# Side-chain changes in a minibinder against a Pseudomonas DUF305 protein

The target was a DUF305 domain-containing protein from Pseudomonas, and the binder was a helical miniprotein of 63 residues.

Target sequence: MIKKFLACTSLGTVLLAGLAPLSFAANNDAHSAYTGKNSQNKAASSAMSGAASDEYEKAMQKMNQGMMKGMTSDPSESWARMMVEHHQGAIDMSQIVLKNTDDPTIKQMAEKTIKDQTADVAKLKAWLSKH

Starting binder: SDDLQEKYRFFKGLFMEFMEENPDLDDPKEIFDFAMDYFRENAPQFSEFDKSFYVSQFIIKYQ

Backbone model:
């Protein structure tokens, strides 16, 4: 079991002002540009909006509800329980995209996500079983 | 449905057989890769999607 999940040294969050500047200052919200509010240039076309969009929404709702239910009074337990649900949601959404994409790069990324996050959930659940 | 229950039981049995044959594997990433290979050899009639779906589910359930 891995106990070294917490490598969060967010001391650089010398939050003085303005959020936008944080983009450079001490790192912190190098949010990892992963959050793409990037408008959907693939033209979330109406051809996809039916069943796949519904599946994504259900996966997100399940994930969000599970994460909210996971919080307890202990910070470490809360984090581990929330991360189980968060990772399960990523697994679910990756399985959805595998049924709906022909793009080989997306397929490879989704397959890797499923494998890696399955392993992480197993480790998180092992830690939780001691609590 | 009956078809989903039959598929679930098939993959559960296959996964348990795999784990019995590999009692010393304990790294979930290795378990994932070796279970996928086992499913490819012993369940070629099913899609890669089905194989990965059940490997993920059973690792999470039994690890």

The site was a largely helical surface of the target. At the start, the binder's second helix lay against the target's stretch from Ile114 to Lys123, while its third helix reached from target Gln95 and Lys99 across to Thr118, Val121 and Lys125.

All structures and outcomes here were computed, and nothing was measured in a laboratory. Each trial changed the working design, meaning the best binder so far, and was judged against it.

## Trial 1: Phe49 to Glu and Ser56 to Leu

In the binder's third helix, Phe49 rested on target Gln95 and Lys99, and Ser56 hydrogen-bonded to target Thr118. Changing them to Glu and Leu was predicted to impair binding severely. The variant could not be placed reliably on the target, and this trial alone could not say which change was responsible.

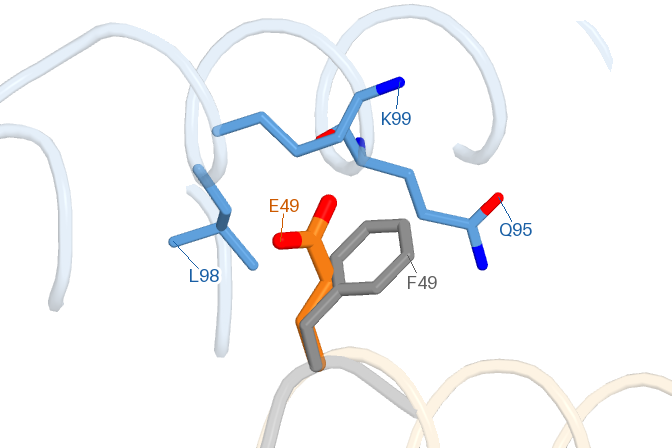
Phe49 to Glu, overlaid on the earlier pose, with the old side chain gray, the new one orange and target Gln95, Leu98 and Lys99 blue. The close-ups each come from a single predicted structure, whose polar contacts are dashed; the text goes by what most predictions agree on, which may be fewer bonds.

## Trial 2: Ser56 to Phe

Binder Ser56, which both packed against and hydrogen-bonded to target Thr118, became Phe. Predicted binding was greatly reduced, and no dependable pose emerged. A phenyl ring cannot replace the hydroxyl's hydrogen bond and was probably too bulky here.

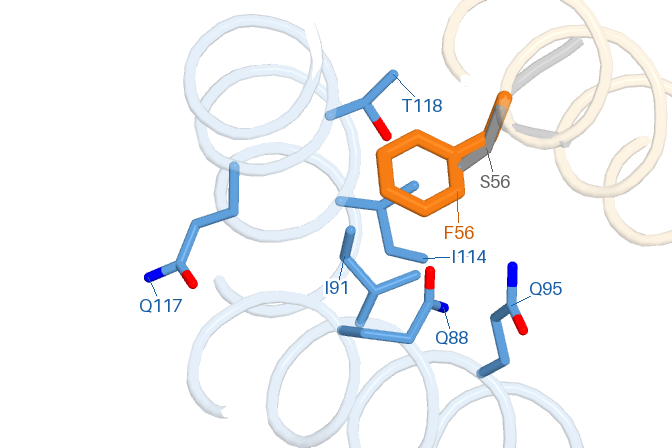
Ser56 to Phe, overlaid on the earlier pose near target Ile91, Ile114 and Thr118.

## Trial 3: Phe32 to His

Phe32, in the binder's second helix, lay across target Ile114, Lys115 and Thr118. His in its place was predicted to weaken binding, and the pose became uncertain. The smaller, more polar ring likely made a poorer partner for the nonpolar parts of those side chains.

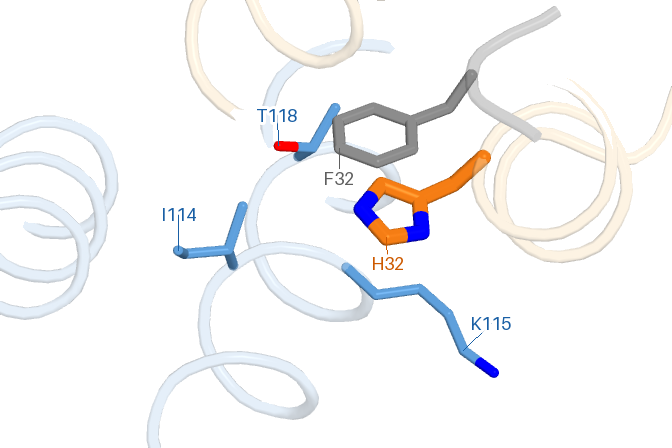
Phe32 to His beside target Ile114, Lys115 and Thr118.

## Trial 4: Lys29 to Glu and Phe32 to Leu

Binder Lys29 formed a salt bridge with target Asp116 and touched Lys115 and Ala119. It became Glu, while binder Phe32, over target Ile114, Lys115 and Thr118, became Leu. The pair was predicted to be very harmful and gave no convincing complex. Repulsion from Asp116 and loss of the ring's broad surface were both plausible causes.

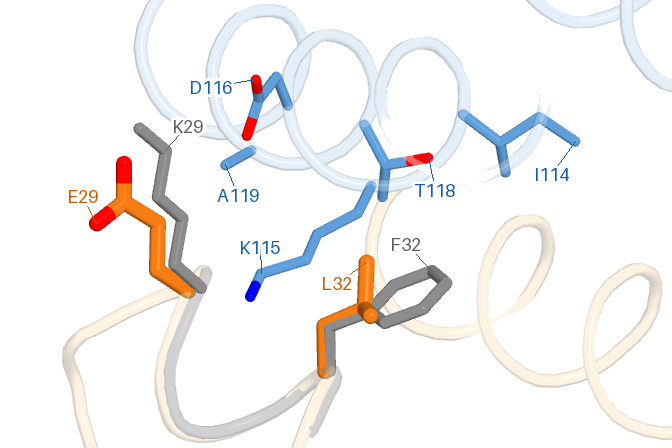
Lys29 to Glu and Phe32 to Leu, overlaid on the earlier pose near target Ile114, Lys115, Asp116 and Thr118.

## Trial 5: Phe49 to Glu

Binder Phe49, against target Gln95 and Lys99, was now changed to Glu alone. This was predicted to improve binding, and the variant became the working design. The pose shifted, with Glu49 meeting target Leu98 and binder Pro28 leaving target Lys123. A flexible, charged side chain may have suited these partly polar surroundings better than a ring. The result also pointed to Leu56 as the liability in the first trial.

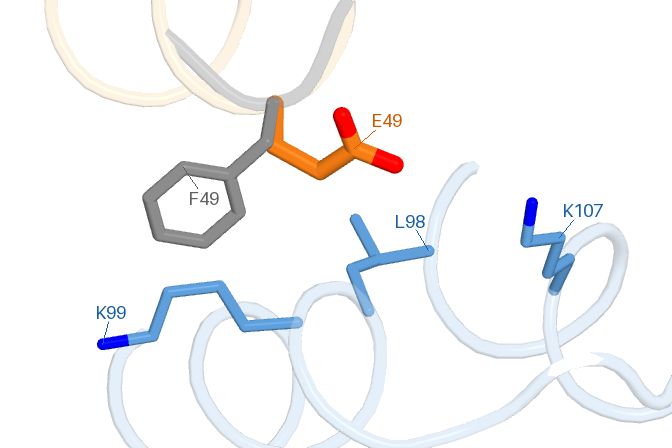
Phe49 to Glu near target Leu98, Lys99 and Lys107, with the old binder overlaid on the new pose.

## Trial 6: Asp2 to Met

Asp2, at the start of the binder's first helix, had no persistent contact with the target. Met there was predicted to weaken binding sharply. It made no lasting contact either, yet the pose moved. The contacts did not explain this loss.

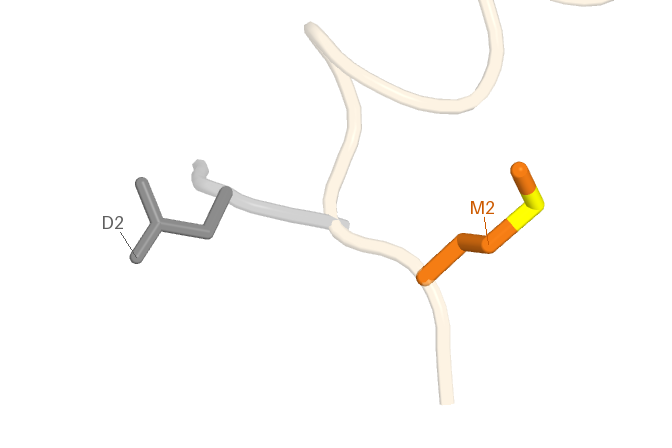
Asp2 to Met, with the old binder overlaid on the new pose and no target residue close enough to draw.

## Trial 7: Ser52 to Ile

Ser52, in the binder's third helix, only grazed target Gln95, Leu98 and Ile114. Changing it to Ile was predicted to strengthen binding, and the change was kept. Ile52 settled against target Glu111 and Ile114, probably filling space that serine had left open and covering nonpolar surface.

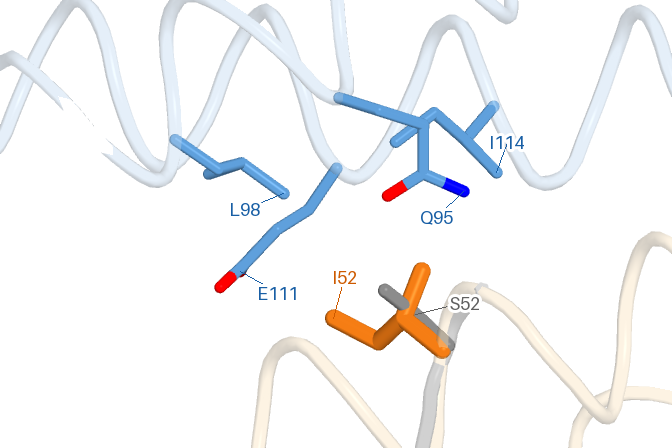
Ser52 to Ile among target Gln95, Leu98, Glu111 and Ile114.

## Trial 8: Leu14 to Ala

Leu14, in the binder's first helix and without a regular target partner, was shortened to Ala. Predicted binding was essentially unchanged, and the working design retained Leu. Although the pose shifted, Ala14 also stayed out of steady contact, suggesting that the interface depended little on this side chain.

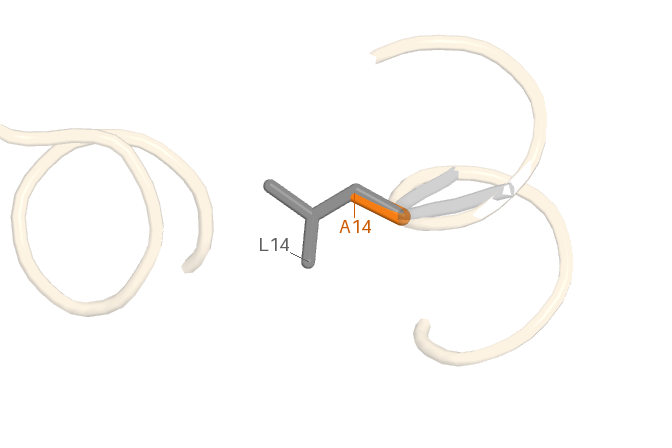
Leu14 to Ala, with the old binder overlaid on the new pose and no target residue within drawing range.

## Trial 9: Pro28 to Leu

Pro28, in the binder's second helix, sat against target Ala119 and Ala122. Leu was predicted to impair binding greatly, and the binder found no reliable placement. Alanines let a neighbouring helix approach closely, so the longer side chain may not have fitted. Proline may also have helped set the local backbone shape.

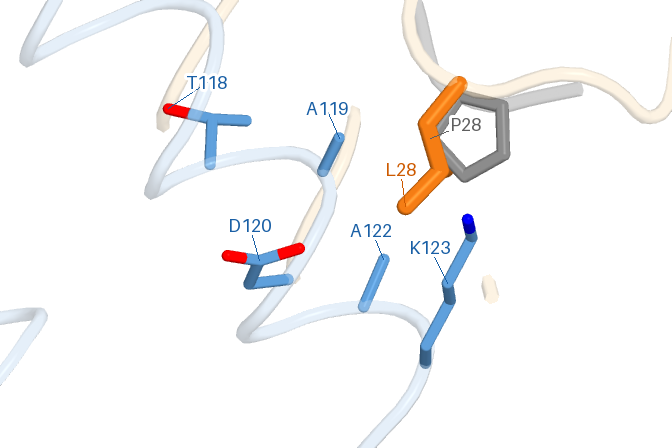
Pro28 to Leu, overlaid on the earlier pose near target Ala119, Ala122 and Lys123.

## Trial 10: Phe32 to Tyr and Gln57 to Lys

Binder Phe32, still on target Ile114, Lys115 and Thr118, became Tyr, and binder Gln57, which had no stable target contact, became Lys. Together they were predicted to be helpful, and both entered the working design. Tyr32 kept only the Lys115 contact, Lys57 found no steady partner, and binder Ile52 gained target Leu98. That added hydrophobic packing may have contributed, but neither change could be credited separately.

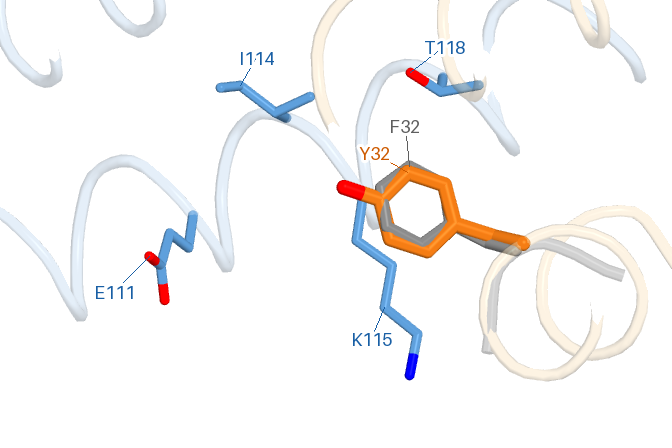
Phe32 to Tyr beside target Glu111, Ile114, Lys115 and Thr118.

## Trial 11: Ser56 to Tyr

Binder Ser56, still hydrogen-bonded to target Thr118, became Tyr. Predicted binding was much reduced. The ring touched target Ile91 and Thr118, but the hydrogen bond disappeared, binder Lys29 lost target Lys115, and binder Ile52 lost target Leu98. As seemed likely for Leu and Phe, the extra bulk probably kept the binder from seating closely.

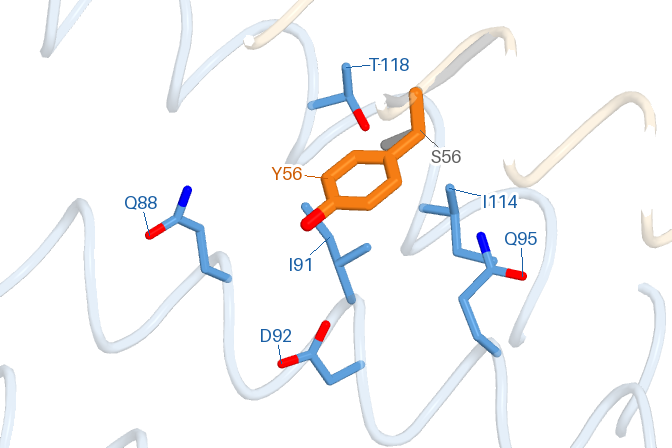
Ser56 to Tyr near target Ile91, Ile114 and Thr118, with the old binder overlaid on the new pose.

## Trial 12: Ile52 to Arg

Binder Ile52 now nestled among target Leu98, Glu111 and Ile114. Replacing it with Arg was predicted to be harmful. Arg52 kept Leu98 and formed a salt bridge with Glu111, but gave up Ile114. Binder Glu49 also left Leu98, while binder Tyr32 and Asp33 gained packing on the target. The new contacts apparently did not make up for losing a compact hydrophobic group at this spot.

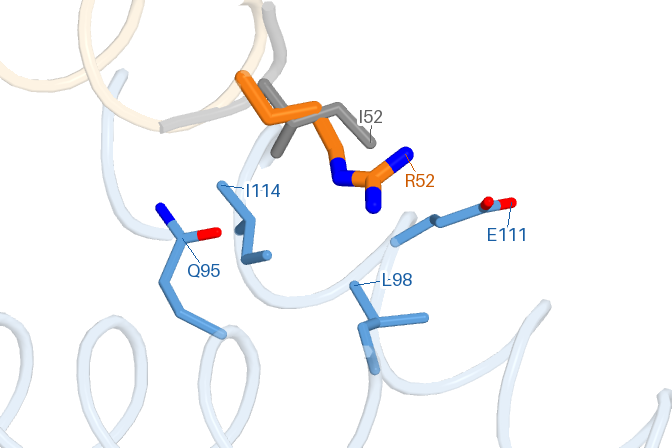
Ile52 to Arg among target Gln95, Leu98, Glu111 and Ile114.

## Trial 13: Lys29 to Gly and Tyr32 to Gln

Binder Lys29, the salt-bridge partner of target Asp116, became Gly, and binder Tyr32, which leaned on target Lys115, became Gln. The combination was predicted to weaken binding severely. Gly29 merely brushed target Lys115 and Ala119, while Gln32 hydrogen-bonded to the Lys115 backbone and touched target Thr118. The lost salt bridge, the missing ring or glycine's tendency to loosen helices could each have contributed.

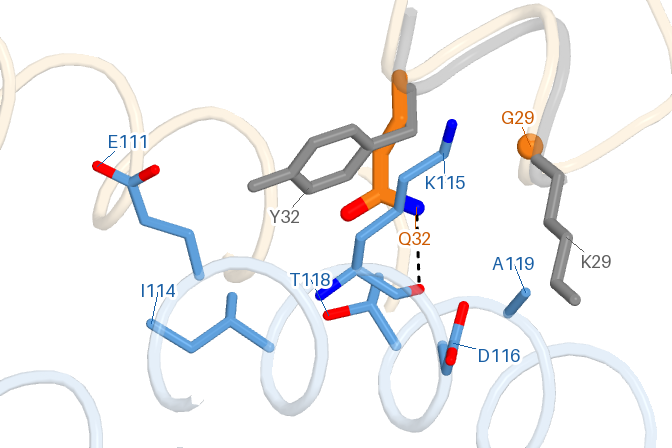
Lys29 to Gly and Tyr32 to Gln near target Lys115, Asp116, Thr118 and Ala119.

## Trial 14: Phe53 to Tyr

Phe53, in the binder's third helix, rested on target Gln95. Tyr there was predicted to be harmless but offered no clear gain, so it was not kept. The ring met Gln95 as before, and the hydroxyl seemed to add little.

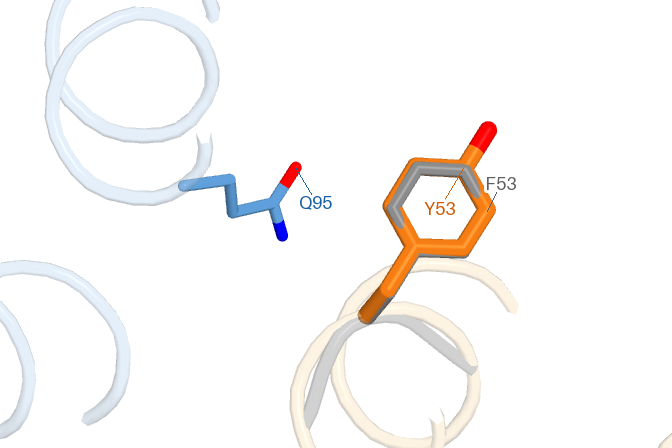
Phe53 to Tyr beside target Gln95.

## Trial 15: Tyr32 to Ala and Ile60 to Glu

Binder Tyr32 touched target Lys115, and Ile60, in the binder's third helix, covered target Thr118 and Val121. With Ala and Glu in their places, predicted binding was greatly reduced, and no trustworthy pose remained. Removing the ring or putting a charge against valine could each have been costly, and the trial did not separate them.

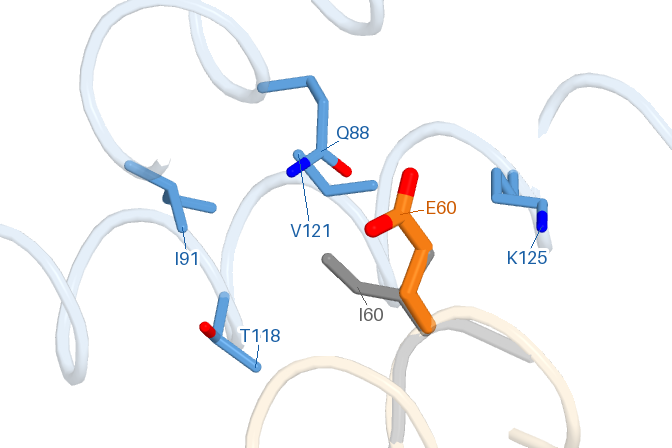
Ile60 to Glu, overlaid on the earlier pose near target Thr118, Val121 and Lys125.

## Trial 16: Ile59 to Lys

Binder Ile59 packed against target Thr118 from the third helix. Changing it to Lys was predicted to be very harmful, leaving the binder's placement unresolved. Lysine probably fitted less snugly and brought a charge into a sheltered part of the interface.

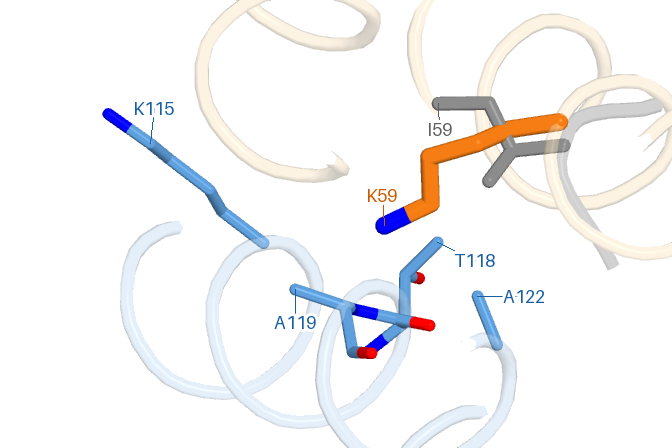
Ile59 to Lys, overlaid on the earlier pose near target Lys115, Thr118, Ala119 and Ala122.

## Trial 17: Glu49 to Arg

Binder Glu49, which touched target Leu98, became Arg. Predicted binding was about the same, and Glu stayed. Arg49 reached target Leu98 and Lys99, while binder Tyr32 gained target Thr118 and binder Ile52 lost Leu98. Since either charge served, the earlier gain here probably owed more to replacing Phe with a flexible polar residue than to negative charge.

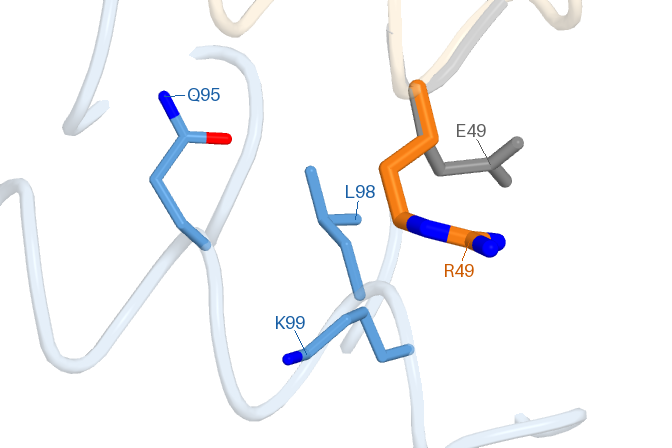
Glu49 to Arg near target Gln95, Leu98 and Lys99, with the old binder overlaid on the new pose.

## Trial 18: Lys29 to Phe

Binder Lys29, lying along target Lys115 and Ala119 and paired with Asp116, became Phe. This was predicted to impair binding. The ring contacted target Asp116, Ala119 and Lys123, and binder Tyr32 picked up target Thr118, but the salt bridge was gone. Its loss was the likely cause, consistent with the paired trials that put Glu or Gly here.

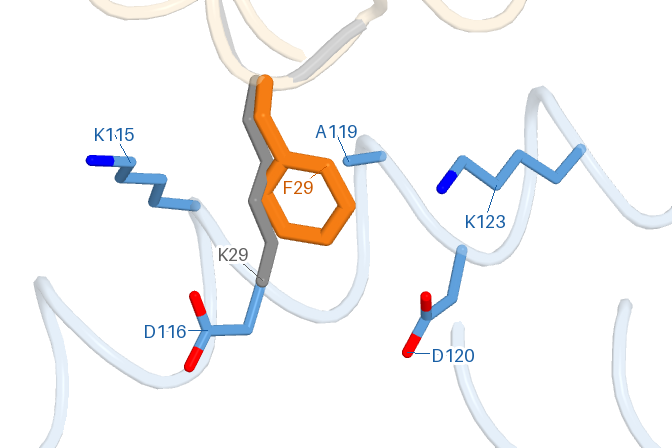
Lys29 to Phe near target Lys115, Asp116, Ala119 and Lys123, with the old binder overlaid on the new pose.

## The final design and what the predictions favor

The best design was the one from trial 10, carrying Phe49 to Glu, Ser52 to Ile, Phe32 to Tyr and Gln57 to Lys. Its predicted binding was greatly improved over the start, and its interface was modelled with confidence.

Final binder: SDDLQEKYRFFKGLFMEFMEENPDLDDPKEIYDFAMDYFRENAPQFSEEDKIFYVSKFIIKYQ

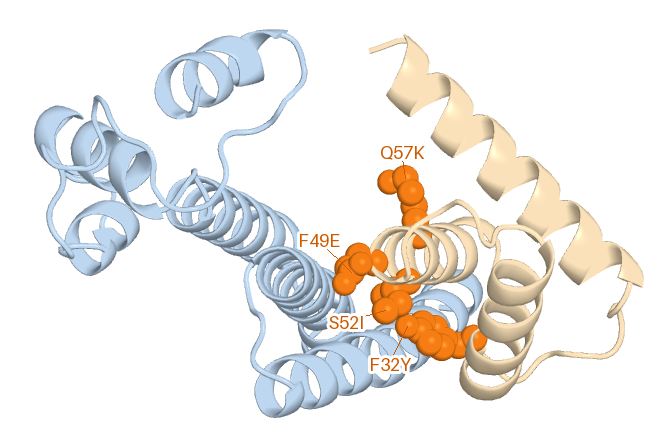
The whole final complex, with the target pale blue, the binder pale orange and the side chains that differ from the start as orange spheres.

The predictions favor a close fit around target Thr118, with a small hydrogen-bonding Ser at binder position 56 and hydrophobic Ile at 59. Ile60 extends that packing to target Val121, though it was changed only in a pair. At binder position 52, they prefer a branched hydrophobic side chain against target Leu98, Glu111 and Ile114.

On the binder's second helix, they favor compact Pro28 against target Ala119 and Ala122, positive Lys29 opposite target Asp116, and Phe or Tyr at 32 over target Lys115. Binder Asp33 also forms a salt bridge with Lys115, but was never varied. There is more freedom at binder position 49, where Glu and Arg fared alike, and at 53, where Phe and Tyr did.

The predictions argue against bulk at binder positions 28 and 56, positive charge at 52 and 59, His at 32, and giving up the salt bridge at 29. They also counsel care outside the interface, where Asp2 to Met brought a large, unexplained loss in predicted binding.